Antibody Fv substitutions against a hemerythrin-like domain-containing protein

The target is a hemerythrin-like domain-containing protein: MQFQTKMKALRILENEHMLIRSLLHEWYQIMVDVKSTEAMLSKYHKLKLLKEKVTEFLPILDKHQAKEERFFFPVLGSYIGTGQGPILTIEAEHDEMAQYFNHFIGVTNMMELSVEDINLLLNDLNEGYEICMVHMYKEESVLFTMAEKIFKIKDEELLLEALNTKII

The starting Fv, numbered sequentially along each chain, is: VH: EVQLVQSGAEVKKPGSSVKVSCKASGYFSTLYSIHWVRQAPGQGLEWIGEIDPADDKTNYNQKFKDRATLTVDKSTSTAYMELSSLRSEDTAVYYCARNRSLTPKIRYLGIWGQGTLVTVSS VL: DIQMTQSPSSVSASVGDRVTITCKASQGISIYLAWYQQKPGKSPKLLIYAAHRLQSGVPSRFSDSGSGTDFTLTISSLQPEDFATYFCQQYRSSPLTFGGGTKVEIK

Predicted structure:
């Protein structure tokens, strides 16, 4: 059972989560390889590759999250509110993820990092990775589940049109 | 494993200044912000400010901005907090703490020094 | 400045009890809250960050909930080593501000 929702508009978001998980997995494996590489020149080369992959990943994540914030969350929020509760939490996690990933990209643009600083930076990137993985699970298990119970046909029709745009 | 080791207790007269040091044991990284927080006896915690060792940029609680000076000596891996024009109400334990995350806007304090008691009395 | 108000100021409880500590912000701080534990004569120790994430090595009996202005720290089954003062801290905006603390005493 690959998708839990029967609503087509939400399936768009679930399919985008599958893509995002695949991209996260790809650069996570590179991050592990950087961490385990002891030869200095090789470690720096692999760090450059990691930065390139995270840089390519972030706009895709941002477009996905922008669709949620612009279209999905306001519709759901009209039923459950946005001042407290799950939507507020999920939106804040979008901001925190962006802070971790942008800071990683920014610091890796510096000319010289010590091996120790590289390893510290990878730990911070790992925090962003873990937040993102848990975040998507919370959206699917809590928000999509709520939406499927609460949304009317009118809501699905609106969202199907609004969400059916590419993030690549 | 990093520990923050602070200078010893001080007794000061009103109107004088105090300079508390905070030395990292282990690897000192300029990627982490260093914060200073104080705690008056039997009371809560009060943030004084932070310094980014990479560029020496400081951010002060407005309450302390005219009296507090935060610096870092990278060559000795030591952060300093100087508080001038001391009053009796400045009697407190002063802590240095390192940001848990390298990401500047995510400000929670992961590693704390042991604290330095500063007593201000005539 | 965002004021953080904790309650109660102290609580006496028995081993095994559920303890709940509340923290209220004077304005919305989203989820940008951390909790600290401070034992007598010691420096504070980070317990929970980003409102819901346990720091490494913190027992699972510690949890929090809340968003916006109202937050709670819960110790699901109080242990003797949990005798301490607990502080909340917001990091939504500068200056960082802390709650007044809640002293947890073993009855």
């Amino acid at each position: 059972m690959q998708f839990q929702t029967k609503m087509k508009a939400l399936r768009i978001l679930e399919n985008e989560h599958m893509l995002i998980r695949s991209l996260l997995h790809e650069w996570y494996q590179i991050m592990v390889d950087v961490k385990s590489t002891e030869a200095m020149l090789s470690k720096y080369h692999k760090l450059k590759l990691l930065k390139e992959k995270v840089t390519e990943f972030l706009p895709i994540l941002d477009k996905h999250q922008a669709k949620e914030e612009r279209f999905f969350f306001p519709v759901l929020g009209s039923y459950i509110g946005t001042g407290q509760g799950p939507i507020l939490t999920i939106e804040a996690e979008h901001d925190e993820m962006a802070q971790y990933f942008n800071h990683f990209i920014g610091v890796t643009n510096m000319m010289e990092l010590s091996v120790e600083d590289i390893n510290l930076l990878l730990n911070d990137l790992n925090e962003g990775y873990e937040i993102c993985m848990v975040h998507m699970y919370k959206e699917e298990s809590v928000l999509f589940t709520m939406a499927e119970k609460i949304f009317k046909i009118k809501d699905e029709e609106l969202l199907l049109e609004a969400l059916n745009t590419k993030i690549i | 494993e990093v520990q923050l080791v602070q200078s010893g207790a001080e007794v000061k007269k009103p109107g004088s200044s105090v300079k508390v040091s905070c030395k990292a044991s282990g690897y000192f990284s300029t990627l982490y912000s260093i914060h200073w927080v104080r705690q008056a006896p039997g009371q809560g915690l009060e943030w004084i400010g932070e310094i980014d060792p990479a560029d020496d940029k400081t951010n002060y609680n407005q309450k302390f901005k005219d009296r507090a000076t935060l610096t870092v000596d990278k060559s000795t891996s030591t952060a300093y907090m100087e508080l001038s024009s001391l009053r009796s109400e400045d009697t407190a334990v002063y802590y240095c703490a390192r940001n848990r995350s390298l990401t500047p806007k995510i400000r929670y304090l992961g590693i704390w020094g042991q604290g330095t008691l500063v007593t201000v009395s005539s | 400045d965002i004021q953080m108000t904790q309650s109660p100021s102290s609580v006496s409880a028995s081993v095994g009890d559920r303890v709940t500590i509340t923290c209220k912000a004077s304005q919305g701080i989203s989820i940008y809250l951390a909790w600290y534990q401070q034992k007598p004569g010691k420096s504070p120790k980070l317990l929970i960050y980003a409102a819901h994430r346990l720091q490494s090595g913190v027992p699972s009996r510690f949890s929090d909930s809340g968003s916006g202005t109202d937050f709670t720290l819960t110790i699901s089954s109080l242990q003797p080593e949990d005798f301490a003062t607990y502080f909340c801290q917001q990091y939504r905006s500068s200056p960082l501000t802390f709650g007044g603390g809640t002293k947890v005493e073993i009855k």

All structures and binding effects described here are computed predictions that await experimental testing.

The first design carries VH K105Q in CDR-H3 and scores far below the starting Fv, which remains the working design. Lys105 only grazes target Gln99, and the variant cannot be placed reliably on the target. The substitution removes a positive charge near an acidic surface, but the contacts do not explain so large a drop.

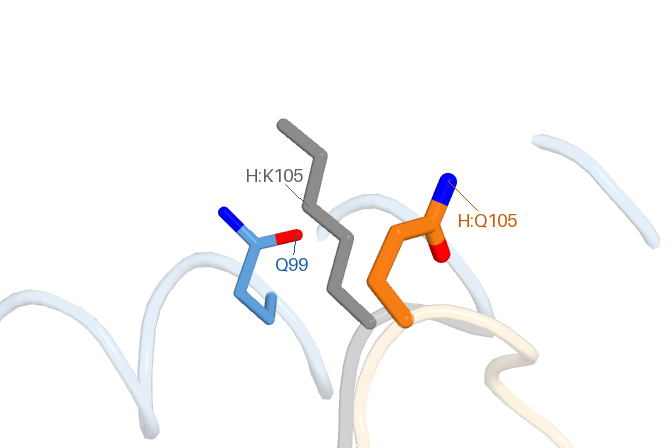
VH K105Q overlaid on the earlier pose near target Gln99, with the old side chain gray, the new one orange and target residues blue. The close-ups each come from a single predicted structure, whose polar contacts are dashed; the description keeps to bonds found in a majority of the models.

Combining VH S101K and T103S with VL I31Y also scores far below the working design. In CDR-H3, Ser101 and Thr103 both hydrogen-bond to target Asp124, and Thr103 rests against target Gln99 and His103. VL Ile31, in CDR-L1, lies against target Thr89 and Ala92. No dependable complex emerges, so the loss cannot be assigned to one substitution.

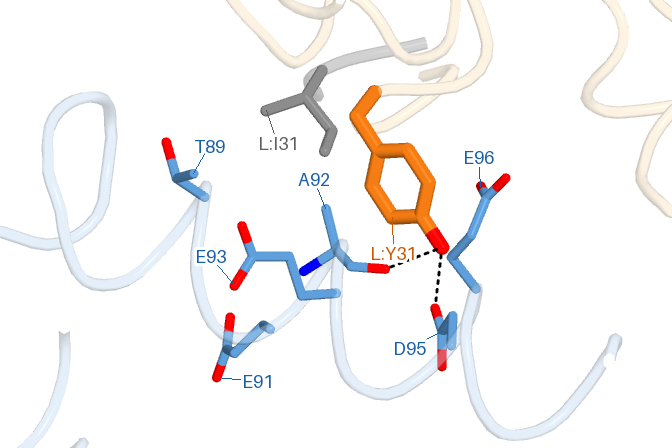
VL I31Y beside target Thr89, Ala92 and Glu93.

VL I31H alone scores about level with the working design and is not kept. Histidine preserves the contacts with target Thr89 and Ala92 and reaches Glu93, while VL Tyr32 gains contact with target Ala92. The site appears to accept a polar ring without benefiting from it.

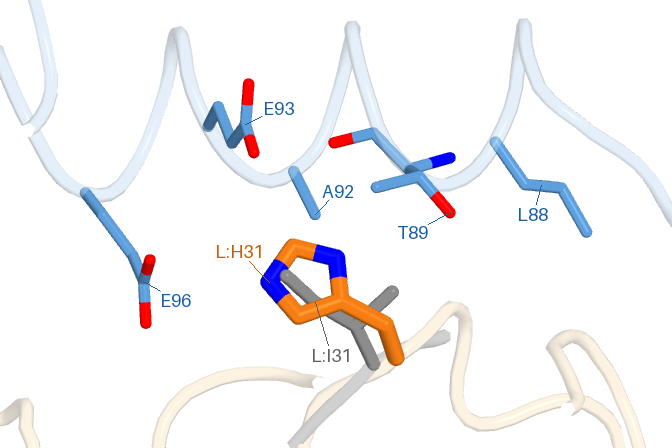
VL I31H with target Leu88, Thr89, Ala92 and Glu93.

With VH S29N, L31R and T103S, the design scores far below the working design. The original CDR-H1 residues both meet target Asp117, Ser29 through a hydrogen bond and Leu31 through packing. Arginine could in principle pair with that aspartate, but no reliable binding mode is predicted. Both designs containing T103S fare poorly, although neither isolates it.

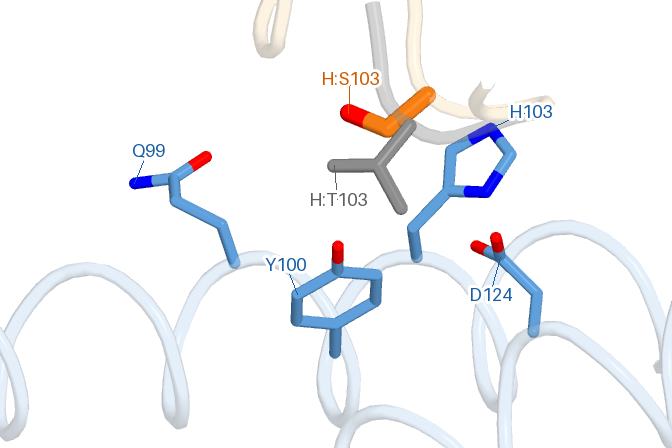
VH T103S overlaid on the earlier pose among target Gln99, Tyr100, His103 and Asp124.

The pair VH D55K and Y108H scores on a par with the working design, which stays unchanged. Position 55, in CDR-H2, makes no persistent target contact with either charge. In CDR-H3, His108 loses the hydrogen bond that tyrosine makes to target Tyr100. Elsewhere, VL Tyr49 and Arg53 lose interactions with target Glu127, while VH Leu31 and Thr103 pick up target Met111 and Tyr100, respectively. These shifts may offset one another.

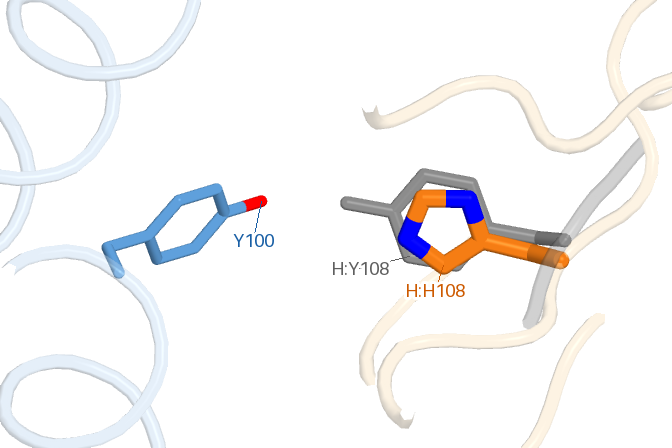
VH Y108H next to target Tyr100.

VH Y27R, in CDR-H1, scores below the working design. Tyr27 hydrogen-bonds to target Ser114 and Asp117 and lies against Glu116, Asp117 and Leu120. Arginine offers only a salt bridge to target Asp117, suggesting that charge pairing does not make up for the ring and its hydrogen bonds.

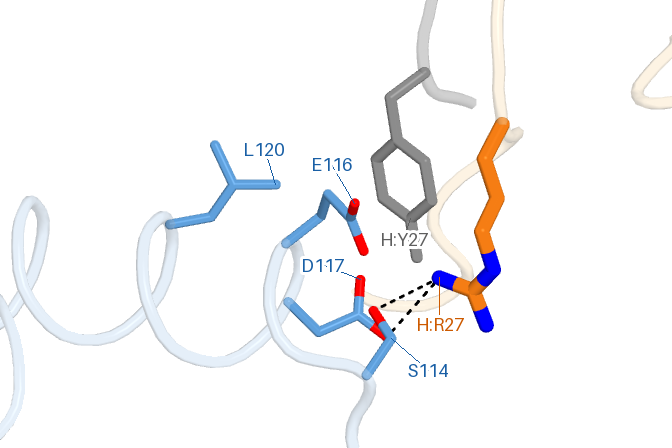
VH Y27R with target Ser114, Glu116, Asp117 and Leu120.

VH Y27R together with VL Y32T scores above the working design, and both substitutions are carried forward. Here VH Arg27 merely leans on target Glu116. In CDR-L1, Thr32 gives up the tyrosine's hydrogen bond to target Asp95 and its contact with Glu96, and makes no lasting contact of its own. Meanwhile VL Arg53, in CDR-L2, trades a salt bridge with target Glu127 for one with Glu93. Since Y27R alone is unfavorable, the gain points to Y32T, at least in this pairing. The smaller side chain may let VL settle differently against the acidic helix.

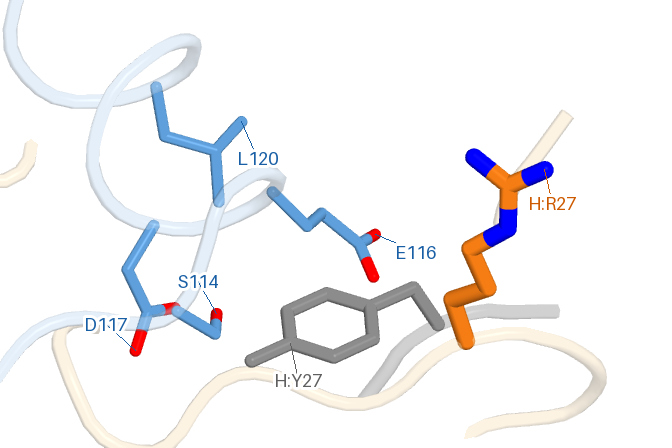
VH Y27R in the paired design, near target Ser114, Glu116, Asp117 and Leu120.

Adding VH L102I and T103P with VL Q55E gives a design that scores above the working design and replaces it. VH Ile102 retains packing against target Leu120, Leu121 and Asp124 and the backbone hydrogen bond to Asp124, though not the one to His103. VH Pro103 sits against target Gln99, Tyr100 and His103, and VH Leu31 gains target Leu120 and Leu121. The hydrogen bonds from VH positions 101 and 103 to target Asp124 disappear, and VL position 55 stays out of steady contact. Better nonpolar packing and a stiffer loop may outweigh the lost bonds, but no substitution is tested separately.

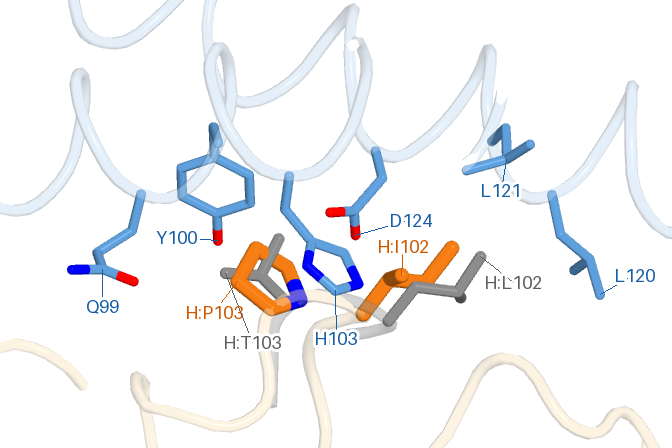
VH L102I and T103P among target Gln99, Tyr100, His103, Leu120, Leu121 and Asp124.

A design with VH L31F and P103G scores far below the new working design. Leu31 fits among target Met111, Asp117, Leu120 and Leu121, while Pro103 covers target Gln99, Tyr100 and His103. The variant has no trustworthy placement. Phenylalanine may crowd its site, and glycine may loosen the loop while removing its packing surface.

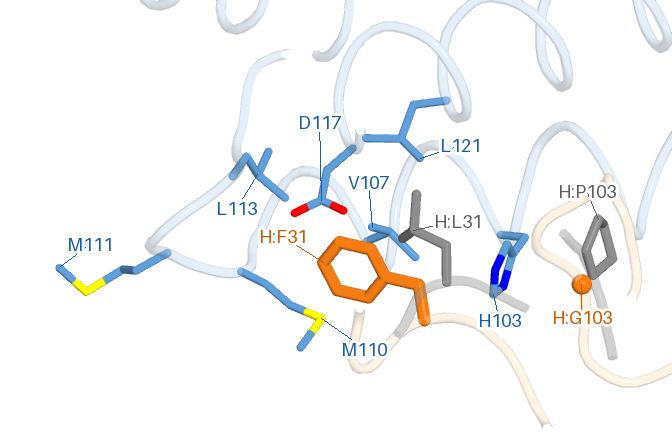
VH L31F and P103G near target His103, Val107, Met111, Asp117 and Leu121.

VH I102N with P104S likewise scores far below the working design. Small polar side chains replace nonpolar ones that meet target Leu120 and Leu121 (from Ile102) and target His103 (from Pro104). The new contacts are uncertain, but asparagine would be a poor chemical match for the leucines, and serine lacks proline's backbone restraint.

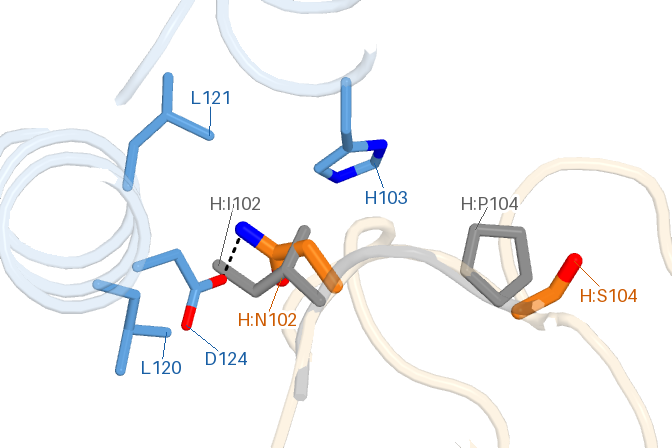
VH I102N and P104S with target His103, Leu120, Leu121 and Asp124.

Introducing VH L31H and I102F puts the score far below that of the working design. Leu31 and Ile102 converge on target Leu120 and Leu121, and with rings at both positions the Fv finds no well-defined orientation. This patch may need a compact aliphatic shape, although either substitution could be responsible.

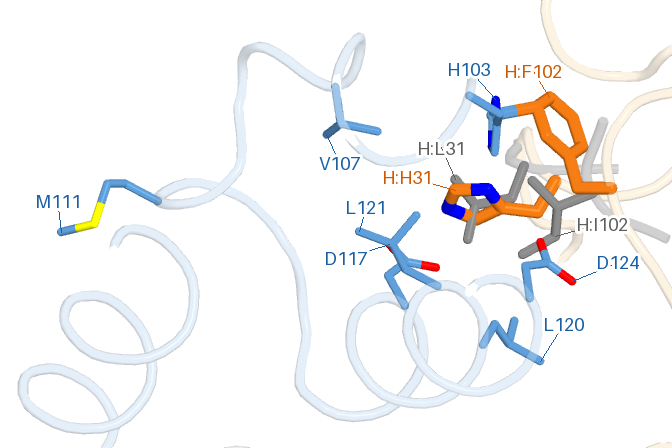
VH L31H and I102F around target Met111, Asp117, Leu120, Leu121 and Asp124.

The combination of VH R27H, S101N and P104Q scores far below the working design. His27 touches target Glu116 and hydrogen-bonds to Asp117, where arginine makes only glancing contacts. Asn101 keeps serine's contact with target Tyr100 and adds hydrogen bonds to it and to Asp124. However, VH Gln104 loses proline's contact with target His103, which VH Ile102 now touches, and VH Leu31 leaves target Leu120. The extra hydrogen bonds apparently cannot compensate for altered packing or loop shape.

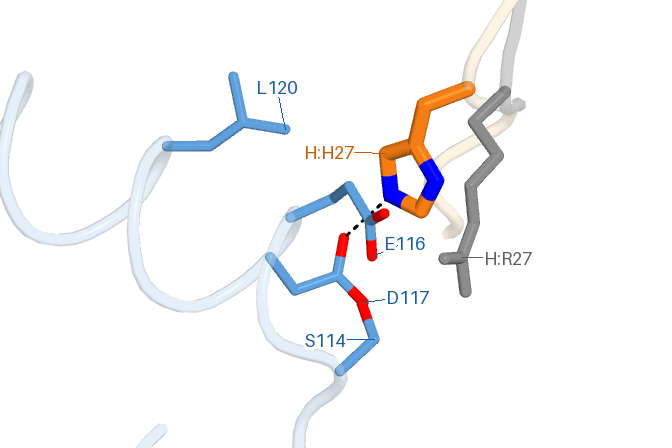
VH R27H beside target Ser114, Glu116, Asp117 and Leu120.

VH K105M paired with VL R53F scores far below the working design. VH Lys105 rests on target Gln99, and VL Arg53 forms salt bridges with target Glu93 and Glu96 while touching Ile131. The modelled complex is unreliable, but neither replacement can form a salt bridge, so lost charge complementarity is a plausible cause.

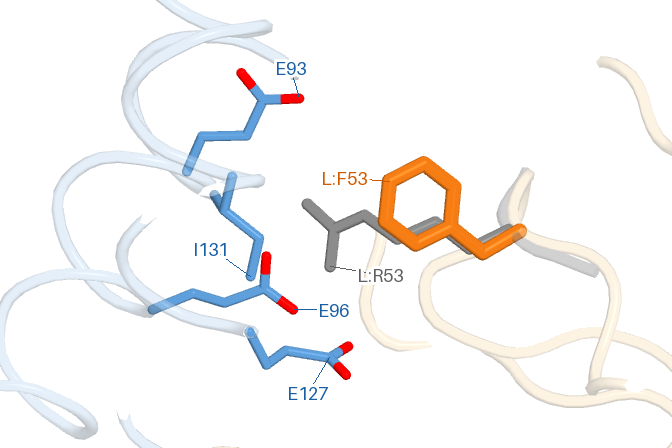
VL R53F overlaid on the earlier pose with target Glu93, Glu96, Glu127 and Ile131.

The design bearing VH L31I, Y32R and Y108R also scores far below the working design. VH Tyr32 and Tyr108 only brush target Leu120 and Glu96, respectively, whereas VH Leu31 is well seated by target Met111 and the leucine pair. Without a credible new pose the cause is unresolved, but added positive charge is evidently no guarantee of improvement.

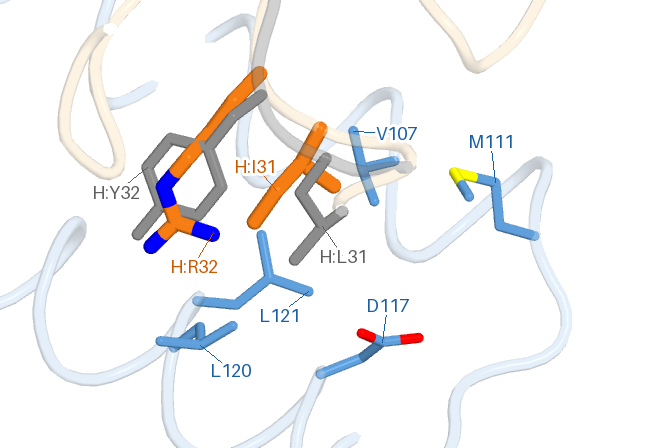
VH L31I and Y32R overlaid on the earlier pose near target Met111, Asp117, Leu120 and Leu121.

With VH P104W and VL R53D, the score again falls far below that of the working design. A bulky indole replaces the proline against target His103, and a carboxylate replaces the arginine that pairs with target Glu93 and Glu96. Crowding and charge repulsion are both reasonable explanations, though the variant's geometry is too uncertain to confirm either.

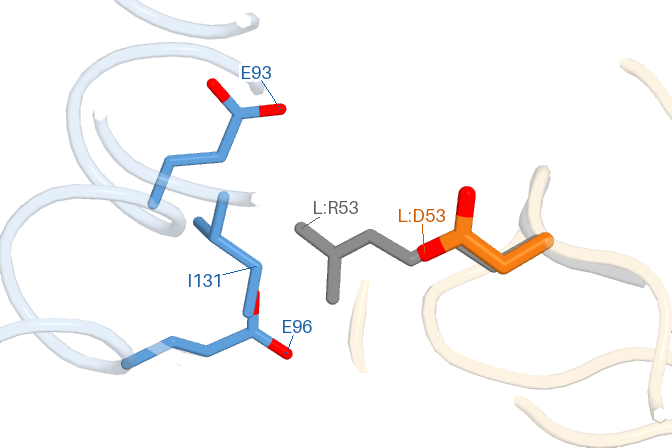
VL R53D overlaid on the earlier pose facing target Glu93, Glu96 and Ile131.

The reversion VH R27Y scores above the working design and is kept. Arg27 only skims target Ser114 and Glu116, whereas tyrosine recovers its hydrogen bonds to target Ser114 and Asp117 and its packing against Glu116, Asp117 and Leu120. VH Leu31 relinquishes target Leu120. Tyrosine thus outperforms arginine in two backgrounds, showing that an unfavorable substitution can travel along within a favorable combination.

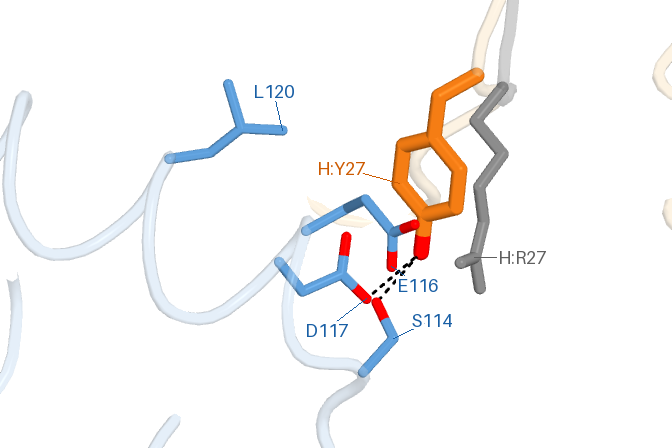
VH R27Y with target Ser114, Glu116, Asp117 and Leu120.

This last design is the best overall and scores far above the starting Fv, with a confidently predicted interface. It carries VH L102I and T103P and VL Y32T and Q55E: VH: EVQLVQSGAEVKKPGSSVKVSCKASGYFSTLYSIHWVRQAPGQGLEWIGEIDPADDKTNYNQKFKDRATLTVDKSTSTAYMELSSLRSEDTAVYYCARNRSIPPKIRYLGIWGQGTLVTVSS VL: DIQMTQSPSSVSASVGDRVTITCKASQGISITLAWYQQKPGKSPKLLIYAAHRLESGVPSRFSDSGSGTDFTLTISSLQPEDFATYFCQQYRSSPLTFGGGTKVEIK

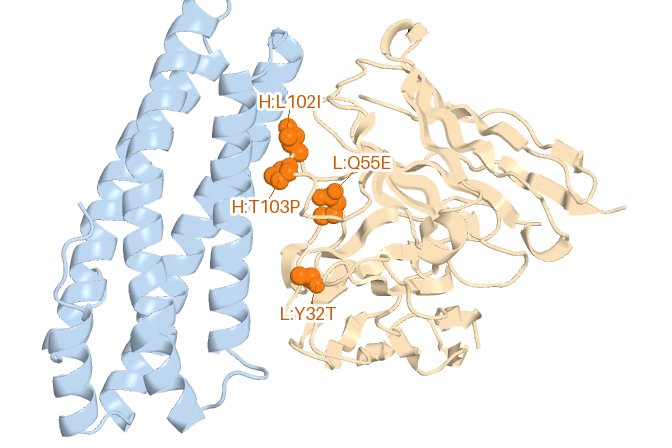
The final complex, with the target pale blue, the Fv pale orange and side chains that differ from the start as orange spheres.

Against this target, the predictions favor compact nonpolar side chains at the center of the interface. VH Leu31 and Ile102 cover the patch formed by target Met111, Leu120 and Leu121, while VH Pro103, Pro104 and Ile106 lie along target Gln99, Tyr100 and His103. Tyrosine is preferred at VH position 27, where it combines packing with hydrogen bonds to target Ser114 and Asp117. Basic residues suit the surrounding acidic surface: VH Arg100 pairs with target Glu127, VL Arg53 pairs with target Glu96, and VH Lys105 fares much better than glutamine despite its modest contact. Threonine appears preferable to tyrosine at VL position 32, and VL position 31 tolerates isoleucine or histidine.

The predictions argue against removing the charge at VH position 105 or VL position 53, placing rings or polar groups at VH positions 31 and 102, and replacing the CDR-H3 prolines, although most of this evidence comes from combined substitutions. They also disfavor adding hydrogen bonds or salt bridges at the expense of existing packing.